A tryptophan, flanked by tyrosines on the same helix, marks the binding site on the DUF6673 domain-containing protein from Eubacteriales. Methionines and leucines extend this hydrophobic surface, and acidic residues border it. A nanobody against the site was mutated stepwise, each mutant being made from the best design so far, the incumbent, and compared with it. All structures and binding changes were computed, not measured at the bench.

Target sequence: MLKIREYEFDFDISAPGDLEKYLHSCEVMAEKEKLAPKMPTDVQDPQYMQDYYKWLSAYCKILTDWIDDVLGDGACNKLLGPKTSLSGLMNVYDDISEAATAQGNAIGQHIRKYMPNRATRRKVKVQK

Starting nanobody: EVQLVESGGGLVQAGGSLRLSCVASGITIRNHGMAWYRQPPGNERDWVATIFGRRTQYADSVKGRFTVSRDNAKNTLYLQMNSLEPEDTATYYCWDLFNFIWGQGTLVTVSS

In silico complex, binder last:
């Protein structure tokens, strides 16, 4: 079980199905980020706010999709409600990533405990 | 009320280093996109660097020389500036991407 805020989700990085879903969701997110509008940098451009909204909308959707992909349909709405903000989504993303990393680190420690041979002690950790 | 306060500016010789700080209040800096801009004398504000989540981006003119970072415990944004050139002379501003708030600025002067 993975605890995010006041809620628990049936997610365990040591479960092959959940690990596969997590890794795939991260790949999908990376590809979506490559195609997303660029964040505008010229605050004096008359188009700045229009481009900012395009960037903001794209990133909110990318994060919402990732949260639901990892934790299951409706997870983002359960955690944040129907009205989301980029800062709220980023907080939930960080919370999930940290929890999954903690589970992955525990797996690596467990493997080393049962496999003391140096050749088998490669780190088994969830990468950020 | 969101406030951003820059410090660490000063006079430095070309080739030198300087670290700027931006202390935030009224927001938790971990949860925001933050940026550094600079305004050379008599010119417009130019983008320098952005930190957003775990991502950083830099203007081409500062890439490899400047590093943006933050300390969440101190609620402070940093800009490490190395290999400074006279063209880096400007007032440097901290910017909150989510609230559209500027700091008051800190002056950096790079002498030949």
């Amino acid at each position: 079980m993975l605890k995010i805020r006041e809620y628990e989700f049936d997610f365990d990085i040591s479960a092959p199905g959940d690990l596969e879903k997590y890794l795939h969701s991260c790949e999908v997110m990376a590809e979506k980020e490559k195609l997303a509008p660029k964040m505008p940098t010229d605050v004096q451009d008359p188009q700045y706010m229009q481009d900012y909204y395009k960037w903001l909308s794209a990133y909110c959707k990318i994060l919402t999709d990732w949260i639901d992909d990892v934790l299951g349909d409706g997870a983002c709405n359960k955690l944040l409600g129907p009205k989301t903000s980029l800062s709220g989504l980023m907080n939930v993303y960080d919370d999930i990533s940290e929890a999954a990393t903690a589970q992955g680190n525990a797996i690596g420690q467990h493997i080393r405990k049962y496999m003391p041979n140096r050749a088998t002690r490669r780190k088994v950790k969830v990468q950020k | 009320e969101v406030q951003l306060v820059e410090s660490g500016g000063g006079l430095v010789q070309a080739g030198g280093s300087l670290r700027l700080s931006c202390v935030a209040s009224g927001i938790t800096i971990r949860n925001h996109g933050m940026a550094w801009y600079r305004q050379p004398p008599g010119n417009e504000r130019d983008w320098v660097a952005t930190i957003f989540g775990r991502r950083t981006q830099y203007a081409d003119s500062v890439k490899g020389r400047f590093t943006v970072s933050r300390d969440n415990a101190k609620n402070t944004l940093y800009l490490q500036m190395n290999s400074l050139e006279p063209e880096d002379t400007a007032t440097y501003y901290c910017w909150d991407l989510f609230n559209f708030i500027w700091g008051q600025g800190t002056l950096v002067t790079v002498s030949s």

Numbering is sequential along each chain and follows no antibody scheme. In the starting model, the nanobody's F52, L97, F98 and F100 covered the hydrophobic surface, while its R30, R54 and R55 reached the acidic border. Framework residues Y37, W47, W95 and W102 lay against the target loop carrying T41 and V43.

The first mutant, F52M/F98Q, changed two phenylalanines. In CDR2, F52 had rested against the target's W55, Y59, L86 and M90, and in CDR3, F98 against its L86, S87 and M90. Computed binding was essentially unchanged, and the starting design stayed. M52 kept the same partners, while Q98 touched target L86 and hydrogen-bonded to S87, so neither ring appeared indispensable.

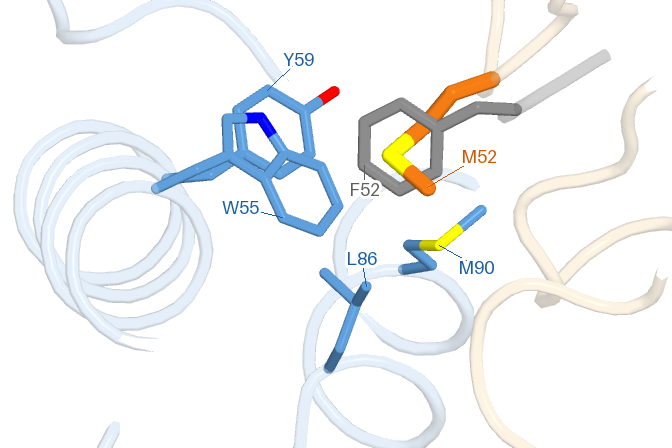
F52M, with the old side chain in gray, the new one in orange, and target W55, Y59, L86 and M90 in blue. Throughout, dashed lines are the polar contacts of just the one model drawn; the text follows the consensus of the predictions, so the two can differ.

F52E put a carboxylate where the ring had met those same hydrophobic residues. Computed binding fell sharply. The complex could not be modelled reliably, and the likeliest explanation was the cost of burying a charge among nonpolar side chains.

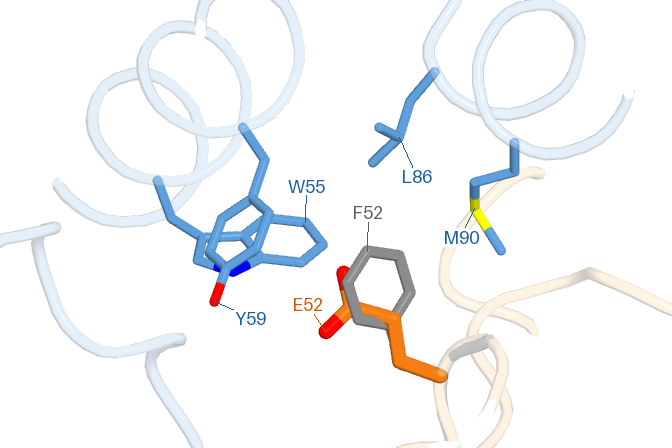
F52E laid onto the earlier design's pose, with target W55, Y59, L86 and M90.

R54S removed a CDR2 arginine that had formed a salt bridge with target D94. The mutant ranked level with the incumbent and was not kept. Serine found no lasting partner, and the nanobody's R30 lost its bridge to target D95, suggesting that these ion pairs contributed little here.

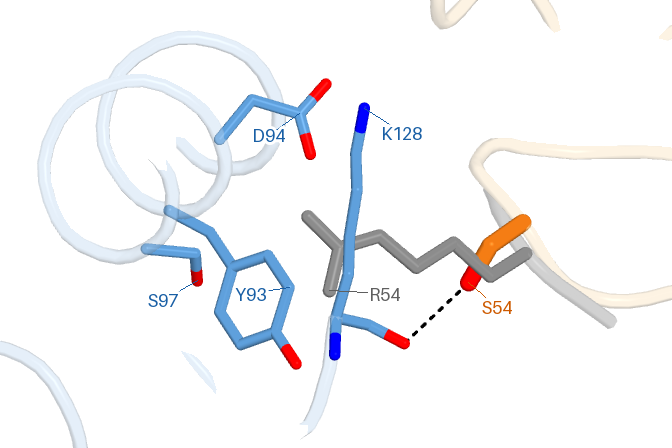
R54S beside target Y93, D94, S97 and K128.

In CDR1, N31G deleted a side chain that had leaned on target N91. The substitution was computed to be favorable, and this mutant became the incumbent. Glycine only grazed the target's S87, M90, N91 and D94, and nanobody R30 lost its bridge to D94. Contacts did not explain the gain; perhaps glycine let the loop settle against the helix with less strain.

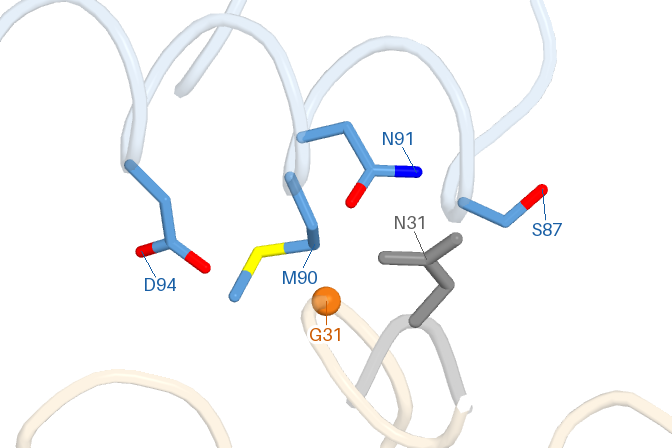
N31G facing target S87, M90, N91 and D94.

F52D placed aspartate where phenylalanine had met the hydrophobic cluster around target W55 and M90. This was expected to be a much weaker binder. As with glutamate, no dependable binding geometry emerged, consistent with a pocket that could not accommodate an acid of either length.

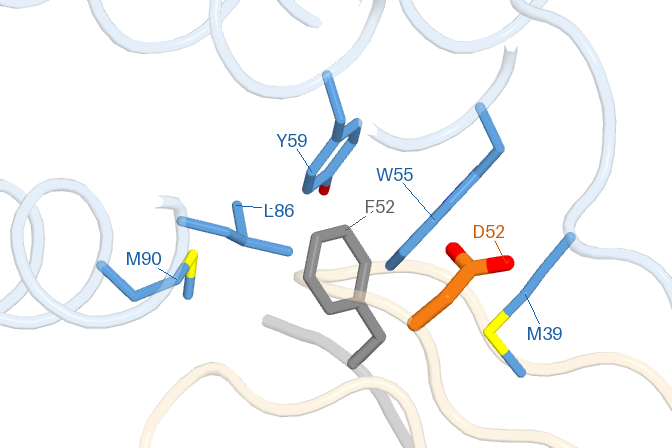
F52D with target M39, W55, Y59, L86 and M90.

R55K altered the CDR2 arginine that lay against target E33 and paired with its charge. Computed binding held steady, and arginine stayed. Lysine reproduced both the packing and the salt bridge, so either cation seemed to serve.

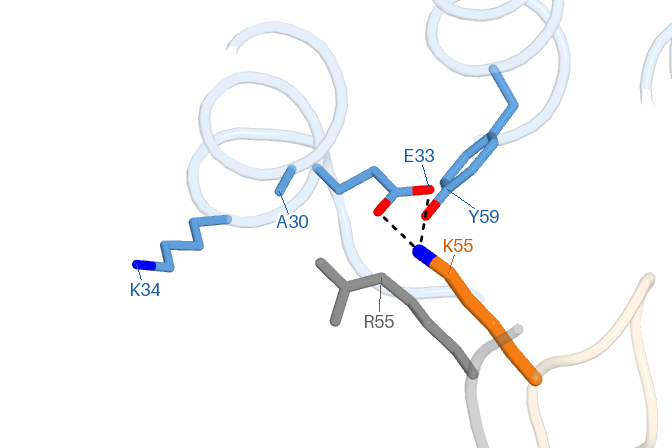
R55K near target A30, E33, K34 and Y59.

G33A/L97V changed a CDR1 glycine with no stable target contact and a CDR3 leucine that touched target M39 and made a backbone hydrogen bond to target Y52. Computed binding went up, and both substitutions were carried forward. A33 brushed the target's M39 and W55, while V97 packed against its M39 and Y52. A snugger nonpolar fit was plausible, although neither substitution could be credited alone.

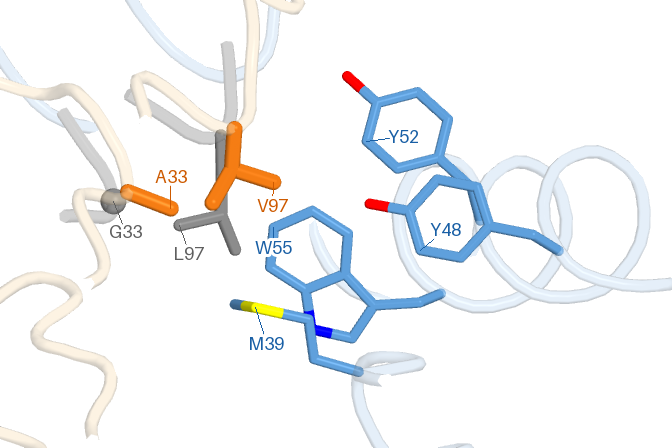
L97V and G33A with target M39, Y48, Y52 and W55.

R54S/F98L replaced an arginine now only skimming target Y93 and K128, and a phenylalanine lying on target W55, L86 and S87. The ranking hardly moved, and the pair was set aside. S54 had no steady contact, but L98 retained the ring's partners and added target Y52. An aliphatic side chain could apparently cover this patch too.

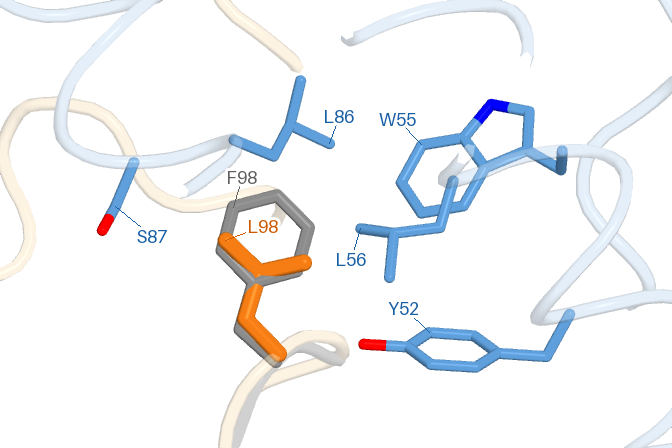
F98L against target Y52, W55, L56, L86 and S87.

F52Y/V97Y introduced tyrosines where F52 had contacted target W55, Y59, L86 and M90, and V97 target M39 and Y52. The combination was computed to be strongly unfavorable. Y52 of the nanobody exchanged target L86 for M39, while Y97 kept M39 but met the target's Y52 through a backbone hydrogen bond instead of packing. A buried hydroxyl at 52 or excess bulk at 97 could have been responsible.

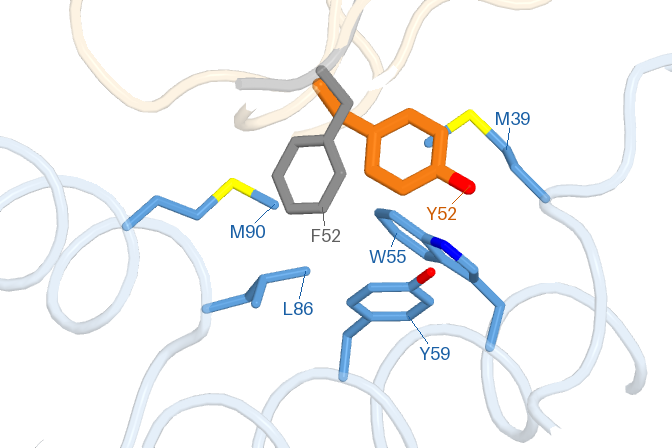
F52Y among target M39, W55, Y59, L86 and M90.

R54K/F98N revisited the arginine loosely adjoining target Y93 and K128 and the ring on target W55, L86 and S87. Predicted binding stayed about the same, as did the incumbent. K54 just reached target S97, and N98 made only glancing contact with target Y52, L86 and S87. Close packing at 98 therefore seemed optional, though a new backbone hydrogen bond from V97 to target Y52 may have compensated.

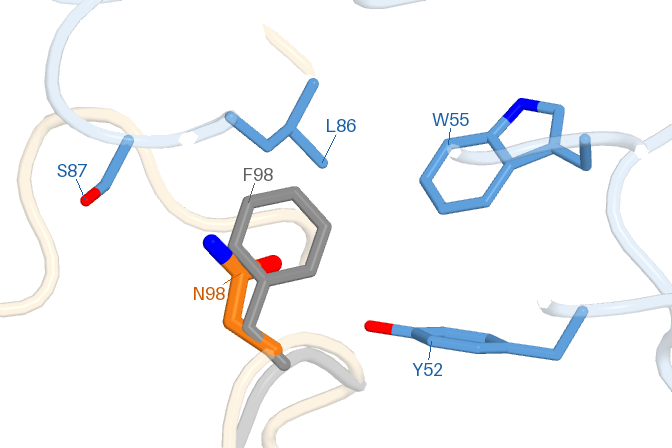
F98N beside target Y52, W55, L86 and S87.

F100V shortened the CDR3 residue that covered target M49 and Y52. The mutant ranked lower. Valine made no sustained contact with the target, probably because it lacked the reach of the ring.

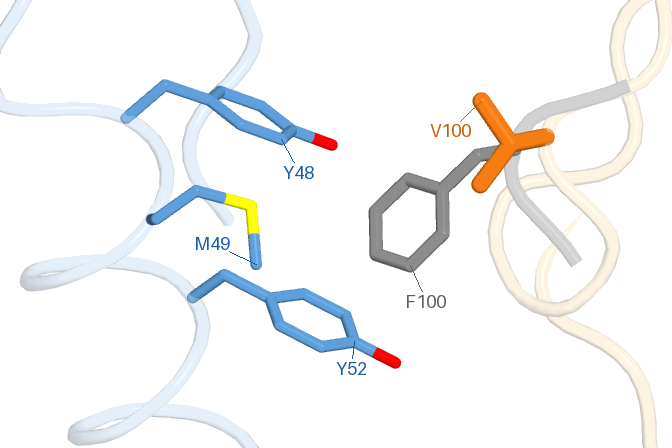
F100V with target Y48, M49 and Y52.

R30Y replaced the CDR1 arginine that bridged to target D95 and E98. This was expected to reduce affinity. Tyrosine lay against target N91 and D94 and hydrogen-bonded to the latter, but neutral contacts seemed a poor exchange for a positive charge beside so acidic a stretch of helix.

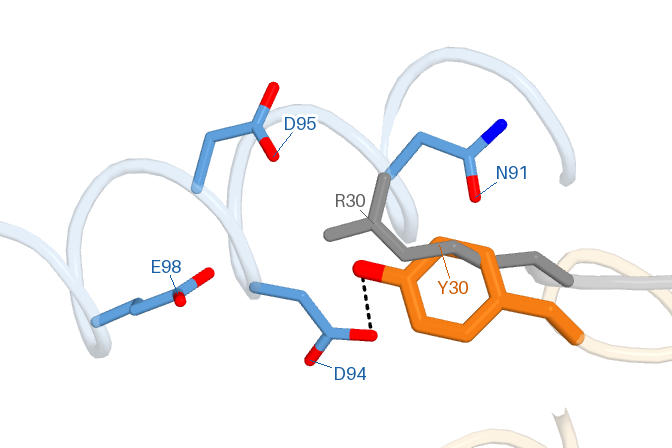
R30Y near target N91, D94, D95 and E98.

G31P put proline in place of the glycine that lightly touched target L86, S87, M90 and N91. Computed binding went down, even though proline packed against S87 and N91. Since asparagine had also ranked below glycine, the position probably favored minimal bulk or backbone freedom.

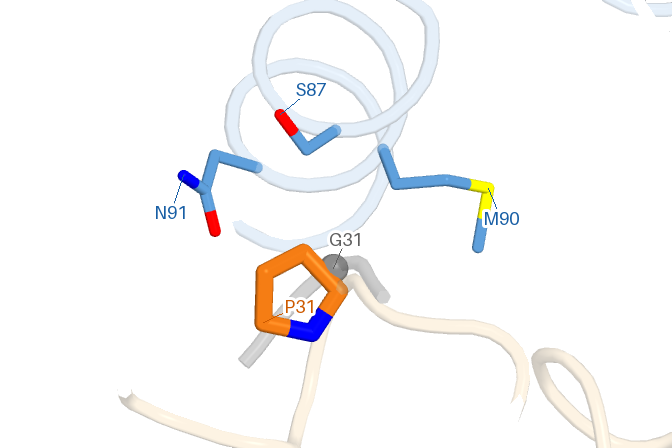
G31P facing target S87, M90 and N91.

R55I took away the charge that had paired with target E33. The substitution was computed to be neutral and was not adopted. Isoleucine rested on target E33 and Y59, while the nanobody's R54 took over the salt bridge, which may have masked the loss.

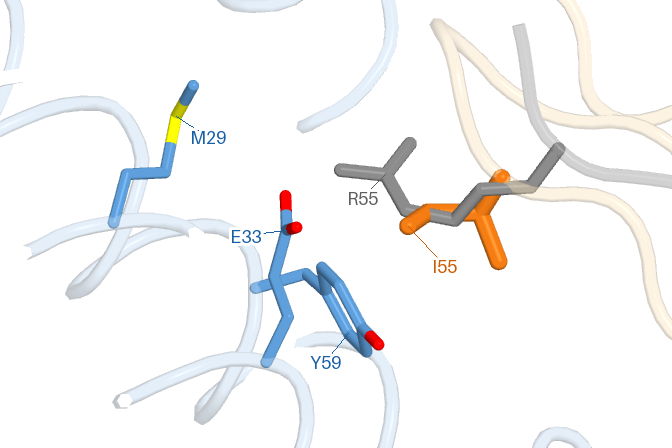
R55I with target M29, E33 and Y59.

M34L/G53Y changed a CDR1 methionine without a steady target contact and a CDR2 glycine that only skirted target M90. The mutant was expected to be a stronger binder and became the incumbent. Y53 packed among the target's Y59, L63, M90 and Y93 and hydrogen-bonded to its E33, while nanobody G31 gained a backbone hydrogen bond to target S87. L34 still had no stable partner on the target. Filling vacant hydrophobic space with tyrosine was the likelier cause, but an indirect effect of L34 could not be excluded.

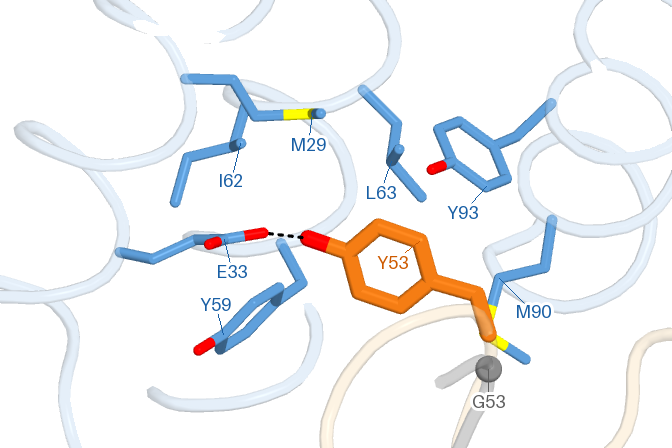
G53Y among target M29, E33, Y59, I62, L63, M90 and Y93.

In CDR2, F52I/Q57V replaced the ring now contacting target W55, Y59 and M90 and a glutamine that brushed target M39. The pair ranked below the incumbent. I52 kept target W55 and M90 but missed Y59, V57 had no lasting contact, and nanobody Y53 lost target L63. Branched isoleucine may have fitted the pocket less well than phenylalanine or flexible methionine, though Q57V could also have contributed.

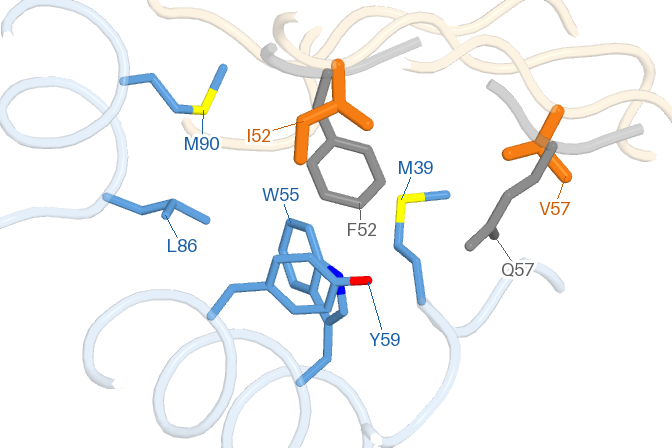
F52I and Q57V with target M39, W55, Y59, L86 and M90.

G31L/F98R altered the glycine whose backbone bonded to target S87 and the ring spanning target W55, L86, S87 and M90. Computed binding dropped steeply. L31 lay on target N91 and R98 hydrogen-bonded to S87, but the nanobody's R30 traded its bridges to target D95 and E98 for one to D94, and Y53 lost its bond to target E33. Leucine may have displaced CDR1, or arginine may have brought charge too near the hydrophobic patch; the two effects were not separated.

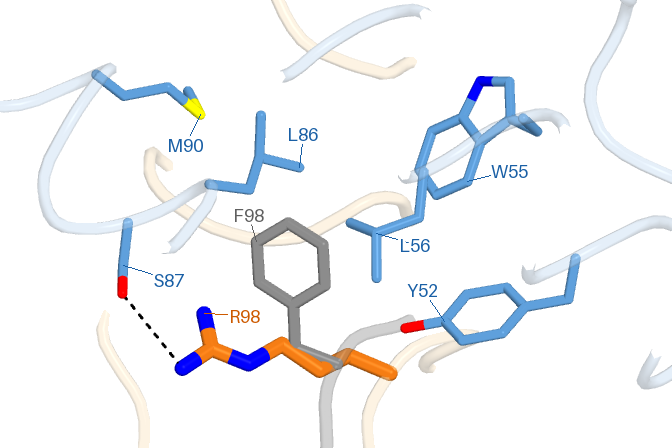
F98R beside target Y52, W55, L56, L86, S87 and M90.

R55E/F98L reversed the charge that had paired with target E33 and exchanged the ring on target W55, L86, S87 and M90 for leucine. This was computed to be unfavorable. E55 sat close to the like-charged target E33, L98 lost target M90, and Y53 slipped off target Y59 and L63. Because F98L had been tolerated in an earlier pairing, charge repulsion was the more probable cause.

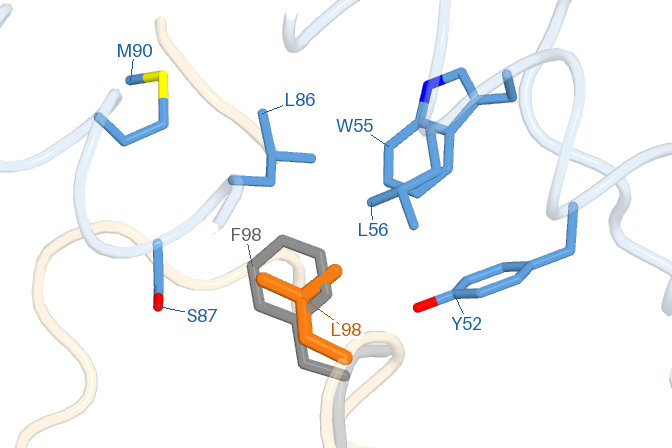
F98L with target Y52, W55, L56, L86, S87 and M90.

Y53W/R55K changed the tyrosine that bonded to target E33 and lay among its Y59, L63, M90 and Y93, along with the arginine bridging to the same glutamate. Computed binding was little altered, so the incumbent remained. W53 kept those neighbors and added target M29 but gave up the hydrogen bond, while K55 preserved the salt bridge and touched target Y59. The pocket seemed to accept either aromatic, with extra packing perhaps offsetting the lost bond.

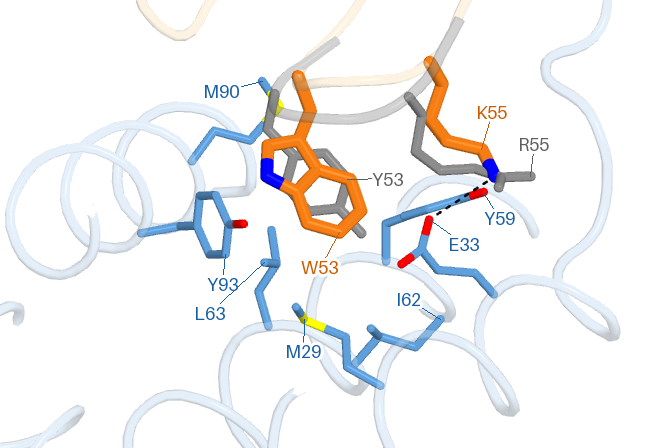
Y53W and R55K with target M29, E33, Y59, I62, L63, M90 and Y93.

The best design overall carried N31G/G33A/M34L/G53Y/L97V. It ranked far higher than the starting nanobody, and its interface was predicted with confidence.

Final nanobody: EVQLVESGGGLVQAGGSLRLSCVASGITIRGHALAWYRQPPGNERDWVATIFYRRTQYADSVKGRFTVSRDNAKNTLYLQMNSLEPEDTATYYCWDVFNFIWGQGTLVTVSS

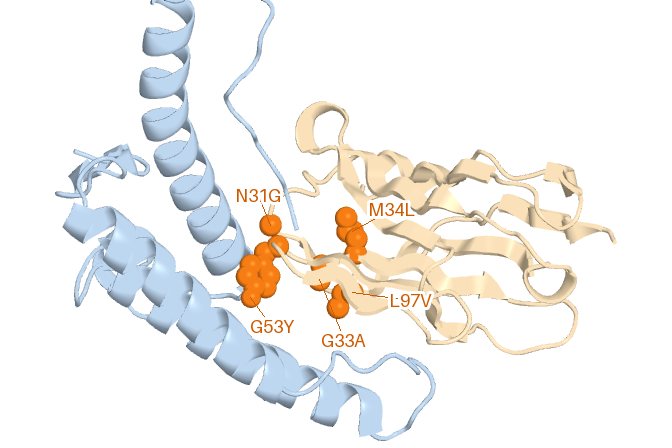
The whole final complex, with the target in pale blue, the nanobody in pale orange and the side chains that differ from the start as orange spheres.

The predictions favored a binder that filled the target's hydrophobic surface from CDR2. Position 52 suited phenylalanine against target W55, Y59 and M90, with methionine apparently tolerated, and position 53 suited a large aromatic reaching target L63 and Y93. In CDR3, F100 supplied the reach to target M49 and Y52 that valine lacked, and the compact pair of V97 and CDR1's A33 was favored near target M39 and W55. Binder positions 54 and 98 were more forgiving, the latter accepting leucine or a neutral amide in double mutants. The framework contacts with target T41 and V43 largely persisted, but those residues were never varied.

At the border, the models preferred arginine at binder position 30, facing target D95 and E98, and glycine at 31, where the loop passed close to the helix. Position 55 accepted arginine, lysine or isoleucine. They argued most clearly against an acid at 52, and also against proline at 31. With less certainty, because the evidence came from paired substitutions, they disfavored an acid at 55, tyrosine or isoleucine at 52, a bulky residue at 31, tyrosine at 97 and arginine at 98.